# A nanobody on the helices and loop of a DUF86 protein

The nanobody covered a patch on a DUF86 domain-containing protein from Lactococcus, where helical surfaces and a short connecting loop placed hydrophobic side chains among charged ones. All structures and outcomes described here were computed, and none was tested by experiment.

Target sequence: MQHNRDLYYLEQMVYHAEEALEFFSQIDNSEERLFNDSLYQKGISKSLEQMGEMLAVGRISVELQERYNYIPWRAIKGYRNMGVHEYDRIDWSEVSALLKSELRGNIADLQMIIQKERRNKQL

Starting nanobody: QVQLVESGGGLVQAGDSLRLSCAASGRTSRIYVMAWFRQAPGKEREFVAAINWRSGKTYYADSVRGRFTISKDNAKNTVNLRMNSLKSEDTAIYYCAAQVVSLLVLSFDEEDYDYWGQGTQVTVSS

The predicted pose of the binder on its target:
Amino acid sequence: MQHNRDLYYLEQMVYHAEEALEFFSQIDNSEERLFNDSLYQKGISKSLEQMGEMLAVGRISVELQERYNYIPWRAIKGYRNMGVHEYDRIDWSEVSALLKSELRGNIADLQMIIQKERRNKQL
Amino acid sequence: QVQLVESGGGLVQAGDSLRLSCAASGRTSRIYVMAWFRQAPGKEREFVAAINWRSGKTYYADSVRGRFTISKDNAKNTVNLRMNSLKSEDTAIYYCAAQVVSLLVLSFDEEDYDYWGQGTQVTVSS
């Protein structure tokens, strides 16, 4: 069912976003470590890639995305590219900015959407 | 809102050089990436080259690496594509594209670009 599918992939998106923040916290939220620690670069990029994959065709619906257009869905979908292309194409300065400030707000907004959609889908 | 206008296309012979320019106007402070794509007759549009607007780092499709050079002119809000050692296979309409949303990774996929020019024809005769 599409509405159950939306909830599932929204929850997965939050899970992967929180995983990226957890990895960043394991390197003390250090931008210098992020730029130079290939193990954490790989873990964080995989988490962000998976976050973007939750917007693949047939997952989170366009209808839901339009309903909550204050979420940067276009940017998040772009994160899918972090694992399929040459490693040197990643902009680690932008990753650092996301991890330090914007991602927590996005998680909070997504969690509110999940709560709202669960209430709407209970029959 | 960003407007892109390409120029510099034309007819040249194999082995020649040609320089394309793309002038950006409007809300250009929001640009993250500028890129060139091309479309040959009967083929899908393909990535050619890109430049990260802030870092200046450049990227090339394998088919043009070593022959083409992308650069930017900050004073004029333009991106240039210098094409050396042109081959008949380089015949195409060349499009300038801009990405104004941070995607964390430079993309070679046309669907990740937000604004497009109308294109300029490059024809390489043998």

Numbering runs sequentially along each chain, without an antibody scheme. At the outset, the binder's CDR3 stretched from the target's Arg74 helix to its Asp88–Asp91 segment, while CDR2 faced the acidic Asp88, Asp91 and Glu94. Each variant was built on the incumbent, the best design so far, and compared with it.

## CDR3 beside Arg89 and between the helices

With p.Phe108Asn, the binder appeared in the model to bind more tightly. This CDR3 phenylalanine had rested against target Arg89, which the smaller, polar asparagine only grazed. In CDR2, Asn52 gained a hydrogen bond to target Glu94 and Ser55 gained one to Asp91, although Tyr59 lost its bond to the Asp88 backbone and CDR3 gave up some packing. Removing the ring may have let CDR2 settle against the acidic patch. This variant became the incumbent.

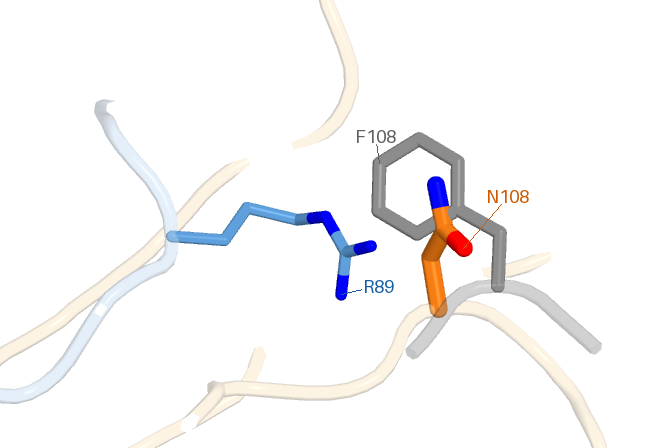
The p.Phe108Asn change beside target Arg89, with the old side chain gray, the new one orange and target residues blue. Throughout, dashed lines are the polar contacts of just the one model drawn; a bond that most other predictions lack is treated as absent in the text.

Next to the incumbent, p.Leu104Phe was predicted to bind far worse. Leu104 in CDR3 had nestled among target Tyr79, Met82, Glu94, Val95 and Leu98, its backbone hydrogen-bonded to that of Asp91. With phenylalanine, no reliable placement of the binder emerged, so there were no new contacts to interpret. This largely hydrophobic pocket may have been unable to accommodate a broad, rigid ring. Leucine stayed.

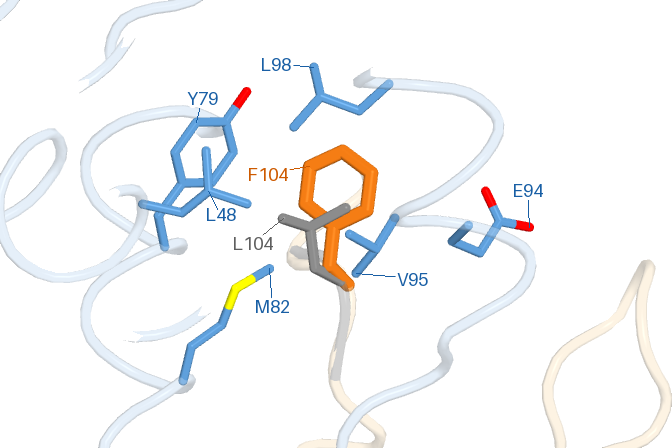
The p.Leu104Phe change among target Leu48, Tyr79, Met82, Glu94, Val95 and Leu98.

## Along the Asp88–Asp91 segment

In silico, p.Lys57Gly lowered affinity. The CDR2 lysine had lain along target Arg89, Ile90 and Asp91 and hydrogen-bonded to the Asp88 backbone. Glycine made no lasting contact, and the bonds from binder Asn52 to Glu94 and Ser55 to Asp91 also disappeared. Lysine's long chain and positive tip probably suited this acidic stretch and steadied its neighbors, and it was retained.

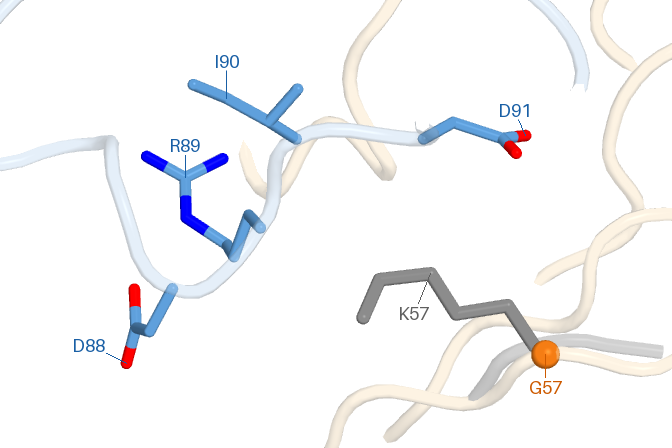
The p.Lys57Gly change beside target Asp88, Arg89, Ile90 and Asp91.

With p.Val105Ile, predicted binding was about as tight as before. Both branched side chains at this CDR3 position leaned against target Asn81, Arg89 and Ile90. The extra carbon was evidently tolerated but found no new partner, so the incumbent kept valine.

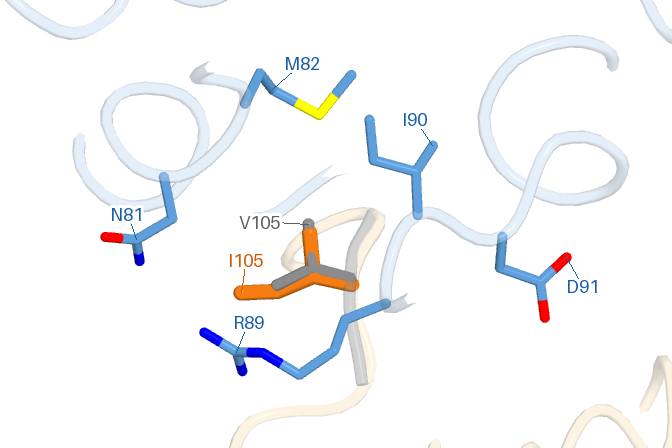
The p.Val105Ile change near target Asn81, Met82, Arg89, Ile90 and Asp91.

The p.Ser107Asn variant was expected to bind worse than the incumbent. At this CDR3 position, serine had only brushed target Arg89, and asparagine brushed both Arg89 and Asn81. Such faint contacts did not explain the decline. Serine remained.

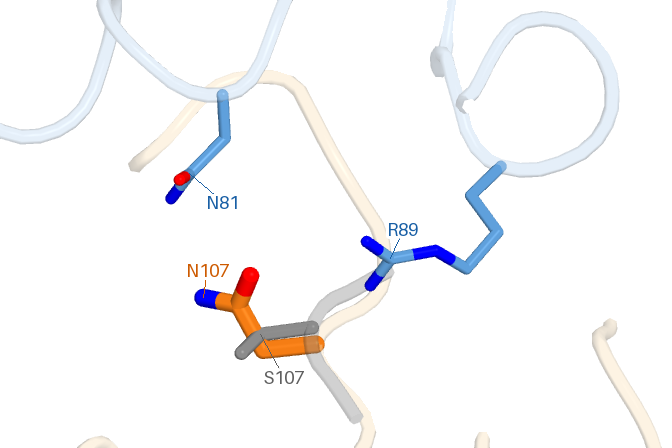
The p.Ser107Asn change near target Asn81 and Arg89.

In the calculations, p.Leu106Tyr sharply reduced affinity. Leu106 in CDR3 had held target Arg89 through its main chain, including a backbone-to-backbone hydrogen bond. Tyrosine lay against Arg89 and still hydrogen-bonded to it, but the backbone pairing was gone and the binder shifted. Binder Tyr32 and Leu103 found new contacts, while Asn52 lost its hold on target Asp91 and Glu94. The ring seemed to gain local contact at the expense of the wider fit, and it was not kept.

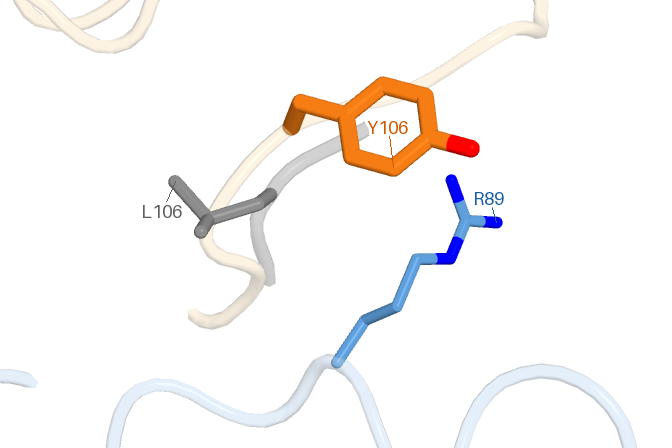
The p.Leu106Tyr change beside target Arg89.

## Around Asp91 and Glu94

With p.Asn52Asp/p.Ser55Asp, the modelled binder held the target much less tightly. Both neutral CDR2 residues had hydrogen-bonded to target Asp91, and Asn52 also to Glu94. The replacements put negative charge beside those same carboxylates, although Asp55 found a hydrogen bond to target Ser93. Repulsion was the likely cost, but its division between the changes was unknown. Neither was adopted.

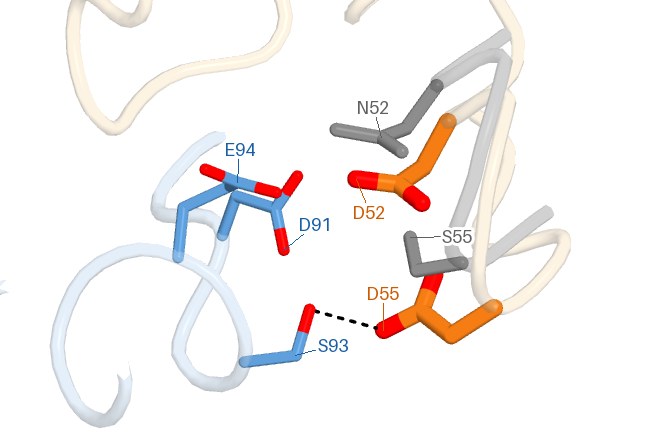
The p.Asn52Asp/p.Ser55Asp changes facing target Asp91, Ser93 and Glu94.

Against the incumbent, p.Lys57Gln/p.Asp112Phe was predicted to bind far worse. Gln57 replaced lysine's packing and its bond to target Asp88 with a hydrogen bond to the Ile90 backbone. In CDR3, Phe112 preserved aspartate's main-chain bond to target Arg74 and added contact with Gly78. As with glycine at 57, the bonds from binder Asn52 to Glu94 and Ser55 to Asp91 vanished. That resemblance pointed toward the missing lysine, but Phe112 could also have contributed. The pair was discarded.

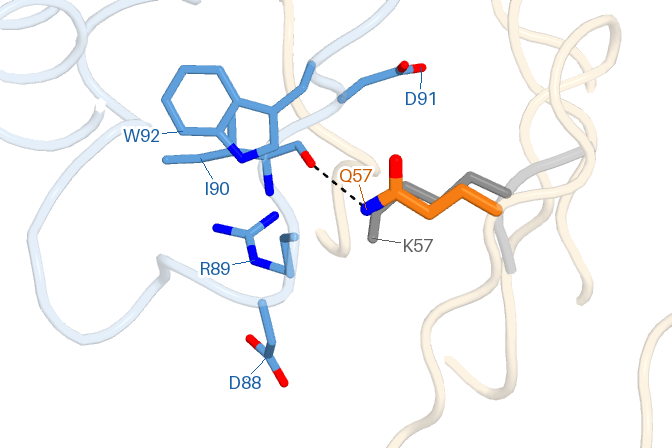
The p.Lys57Gln change beside target Asp88, Arg89, Ile90, Asp91 and Trp92.

In silico, p.Arg30Ser/p.Ser102Asn raised affinity. Neither residue at CDR1 position 30 touched the target consistently, and Asn102 in CDR3 hydrogen-bonded to target Glu94 just as serine had. Binder Asn52 gained packing against Glu94, while Val105 drew away from target Asn81 and Asp112 lost its bond to Arg74. These small rearrangements offered no clear explanation, and neither change could be credited alone. Both entered the incumbent.

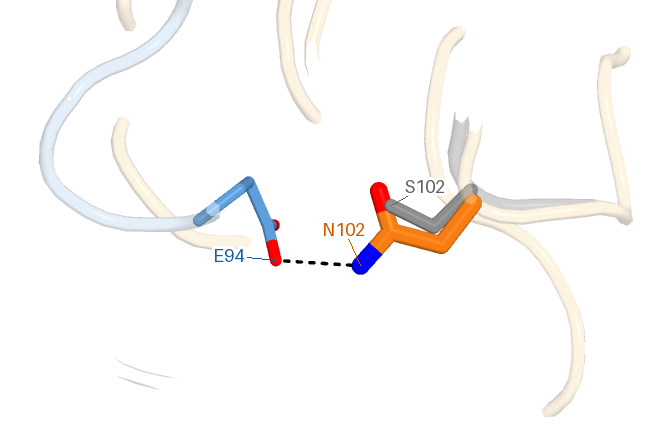
The p.Ser102Asn change beside target Glu94.

With p.Tyr59Asn/p.Leu106Trp, the binder appeared in the prediction to bind much less tightly. The CDR2 tyrosine had covered target Asp88 and Arg89, whereas the shorter asparagine made no steady contact. Trp106 kept the backbone pairing with Arg89 and pressed against Arg89 and Asp91, but binder Asn52 lost packing and Ser55 lost its bond to Asp91. Either the missing ring at 59 or the added bulk at 106 could have unsettled CDR2. The incumbent stood.

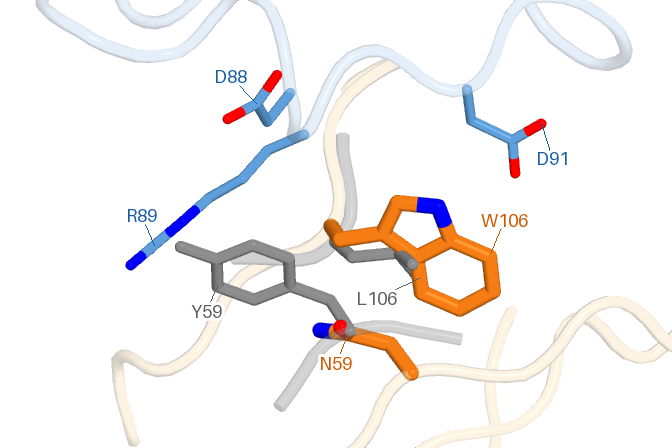
The p.Tyr59Asn/p.Leu106Trp changes around target Asp88, Arg89 and Asp91.

The p.Tyr32His/p.Lys57Tyr variant was expected to bind far worse than the incumbent. In CDR1, histidine lost tyrosine's glancing contact with target Glu94. Tyr57 still bonded to the Asp88 backbone and touched Asp91, but lacked lysine's charge and its packing along Arg89 and Ile90. This suggested that lysine supplied more than a hydrogen bond, though the effect of His32 could not be separated. Neither change was kept.

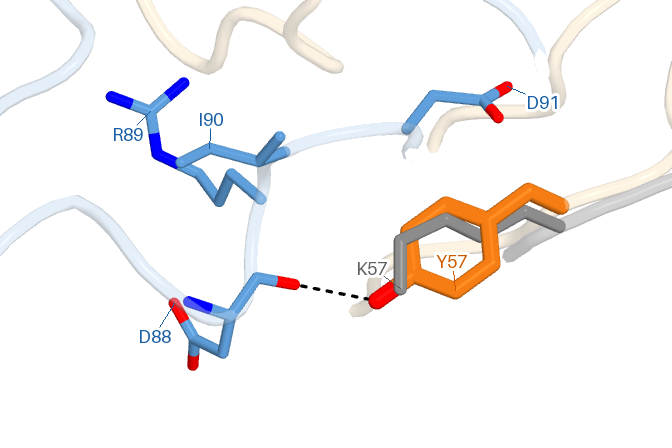
The p.Lys57Tyr change beside target Asp88, Arg89, Ile90 and Asp91.

## The helical face and its loop border

In the model, p.Asn52Ser/p.Leu103Tyr increased affinity. Ser52 kept the CDR2 hydrogen bond to target Asp91 while giving up Glu94. In CDR3, Leu103 had merely skimmed the helix from target Arg74 to Tyr79, whereas tyrosine lay over Ala75 and Gly78 and hydrogen-bonded to Arg74. Alanine and glycine leave room on a helix for a flat ring, making Tyr103 a plausible contributor, although it was never tried alone. This variant became the incumbent.

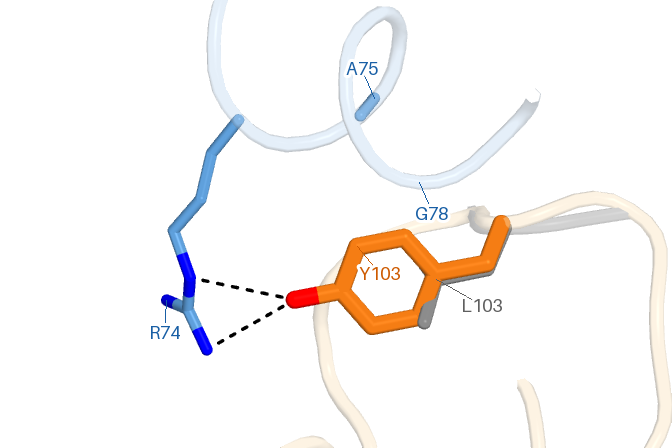
The p.Leu103Tyr change against target Arg74, Ala75 and Gly78.

With p.Asn102Lys/p.Leu104Arg, predicted binding was less tight. Both new CDR3 side chains formed salt bridges with the target's Glu102, and binder position 102 lost its bond to Glu94. Arg104 kept the backbone pairing with Asp91 and contact with Glu94, Val95 and Leu98. It also hydrogen-bonded to Tyr79 and the Glu94 backbone, but lost leucine's packing against Tyr79 and Met82. The new polar contacts may not have repaid the cost of placing charge in a hydrophobic pocket, though either change could have been responsible. Both were dropped.

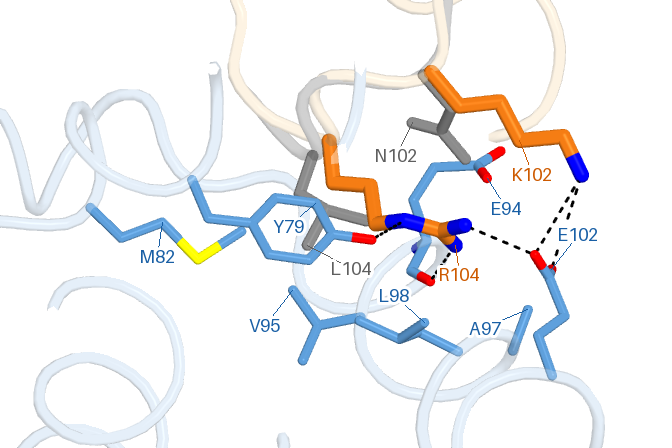
The p.Asn102Lys/p.Leu104Arg changes near target Tyr79, Met82, Glu94, Val95, Leu98 and Glu102.

Next to the incumbent, p.Ser55Arg was computed to bind worse. Serine's hydrogen bond to target Asp91 disappeared, and the long arginine lay against target Phe35 and Ser93 without forming a salt bridge. A short hydrogen-bond donor apparently suited this CDR2 position better than a complementary charge that reached past its partner. Serine stayed.

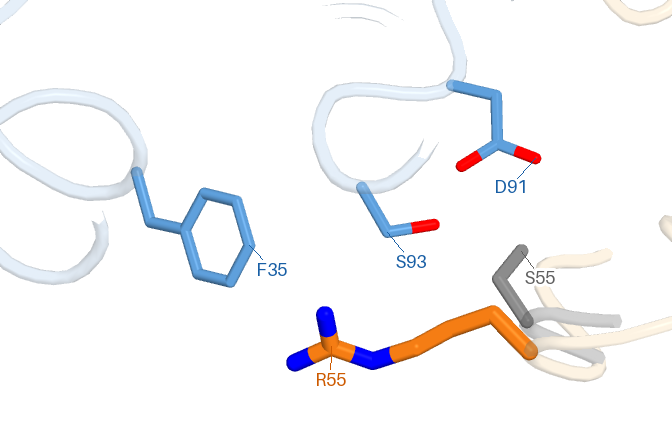
The p.Ser55Arg change near target Phe35, Asp91 and Ser93.

In silico, p.Ser52Thr/p.Leu106Lys greatly lowered affinity. Thr52 only grazed target Asp91, losing serine's hydrogen bond. Lys106 preserved the backbone pairing with target Arg89 but placed a positive side chain against that arginine, and binder Lys57 lost its contacts with Asp88, Arg89 and Ile90. Threonine's branching or lysine's charge might have disturbed this crowded border. Neither change was carried forward.

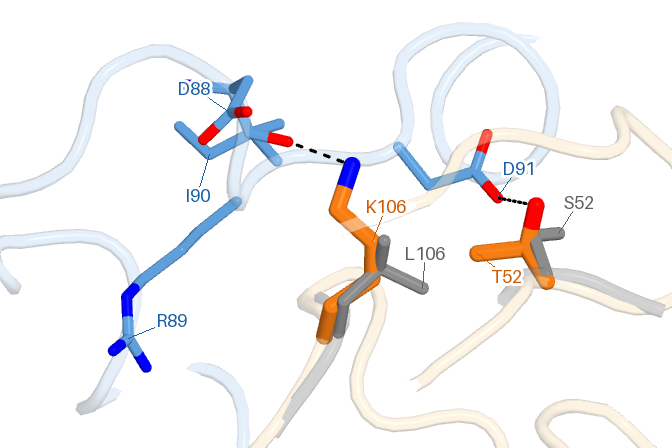
The p.Ser52Thr/p.Leu106Lys changes around target Asp88, Arg89, Ile90 and Asp91.

## The assembled interface

The best design overall carried p.Arg30Ser/p.Asn52Ser/p.Ser102Asn/p.Leu103Tyr/p.Phe108Asn. It was predicted to bind far better than the starting nanobody, and its interface was modelled with confidence.

Final nanobody: QVQLVESGGGLVQAGDSLRLSCAASGRTSSIYVMAWFRQAPGKEREFVAAISWRSGKTYYADSVRGRFTISKDNAKNTVNLRMNSLKSEDTAIYYCAAQVVNYLVLSNDEEDYDYWGQGTQVTVSS

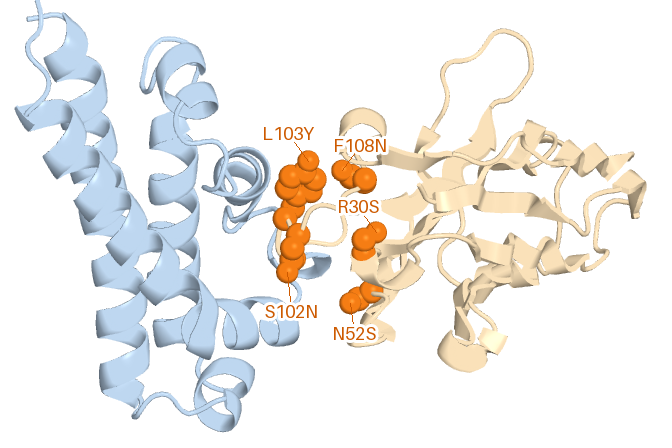
The final complex, with the target pale blue, the binder pale orange and side chains that differ from the start as orange spheres.

## What this target wants from a binder

The predictions favored a CDR3 with leucine at 104, in the pocket lined by target Tyr79, Met82, Val95 and Leu98, and with the backbones of 104 and 106 paired to target Asp91 and Arg89. Leucine was preferred at 106, valine and isoleucine served about equally at 105, and serine at 107 and asparagine at 108 suited the rim. Tyr103 over the Arg74 helix and Asn102 beside Glu94 belonged to favored pairs of changes, so their individual worth remained uncertain.

In CDR2, the predictions favored small, neutral hydrogen-bond donors at 52 and 55 facing target Asp91, and lysine at 57 along the loop, with Tyr59 retained over Asp88 and Arg89. Salt bridges from binder Arg54 to target Glu94 and from binder Asp114 to target Arg74 flanked the site, though neither was varied.

The predictions argued against large rings at 104 or 106, arginine at 55 and loss of Lys57. On the weaker evidence of paired changes, they also disfavored acidic residues facing Asp91 and positive charge at 104 or 106. Added contacts repeatedly failed to improve predicted binding when the pocket packing or the hydrogen bonds along the target's loop were disturbed.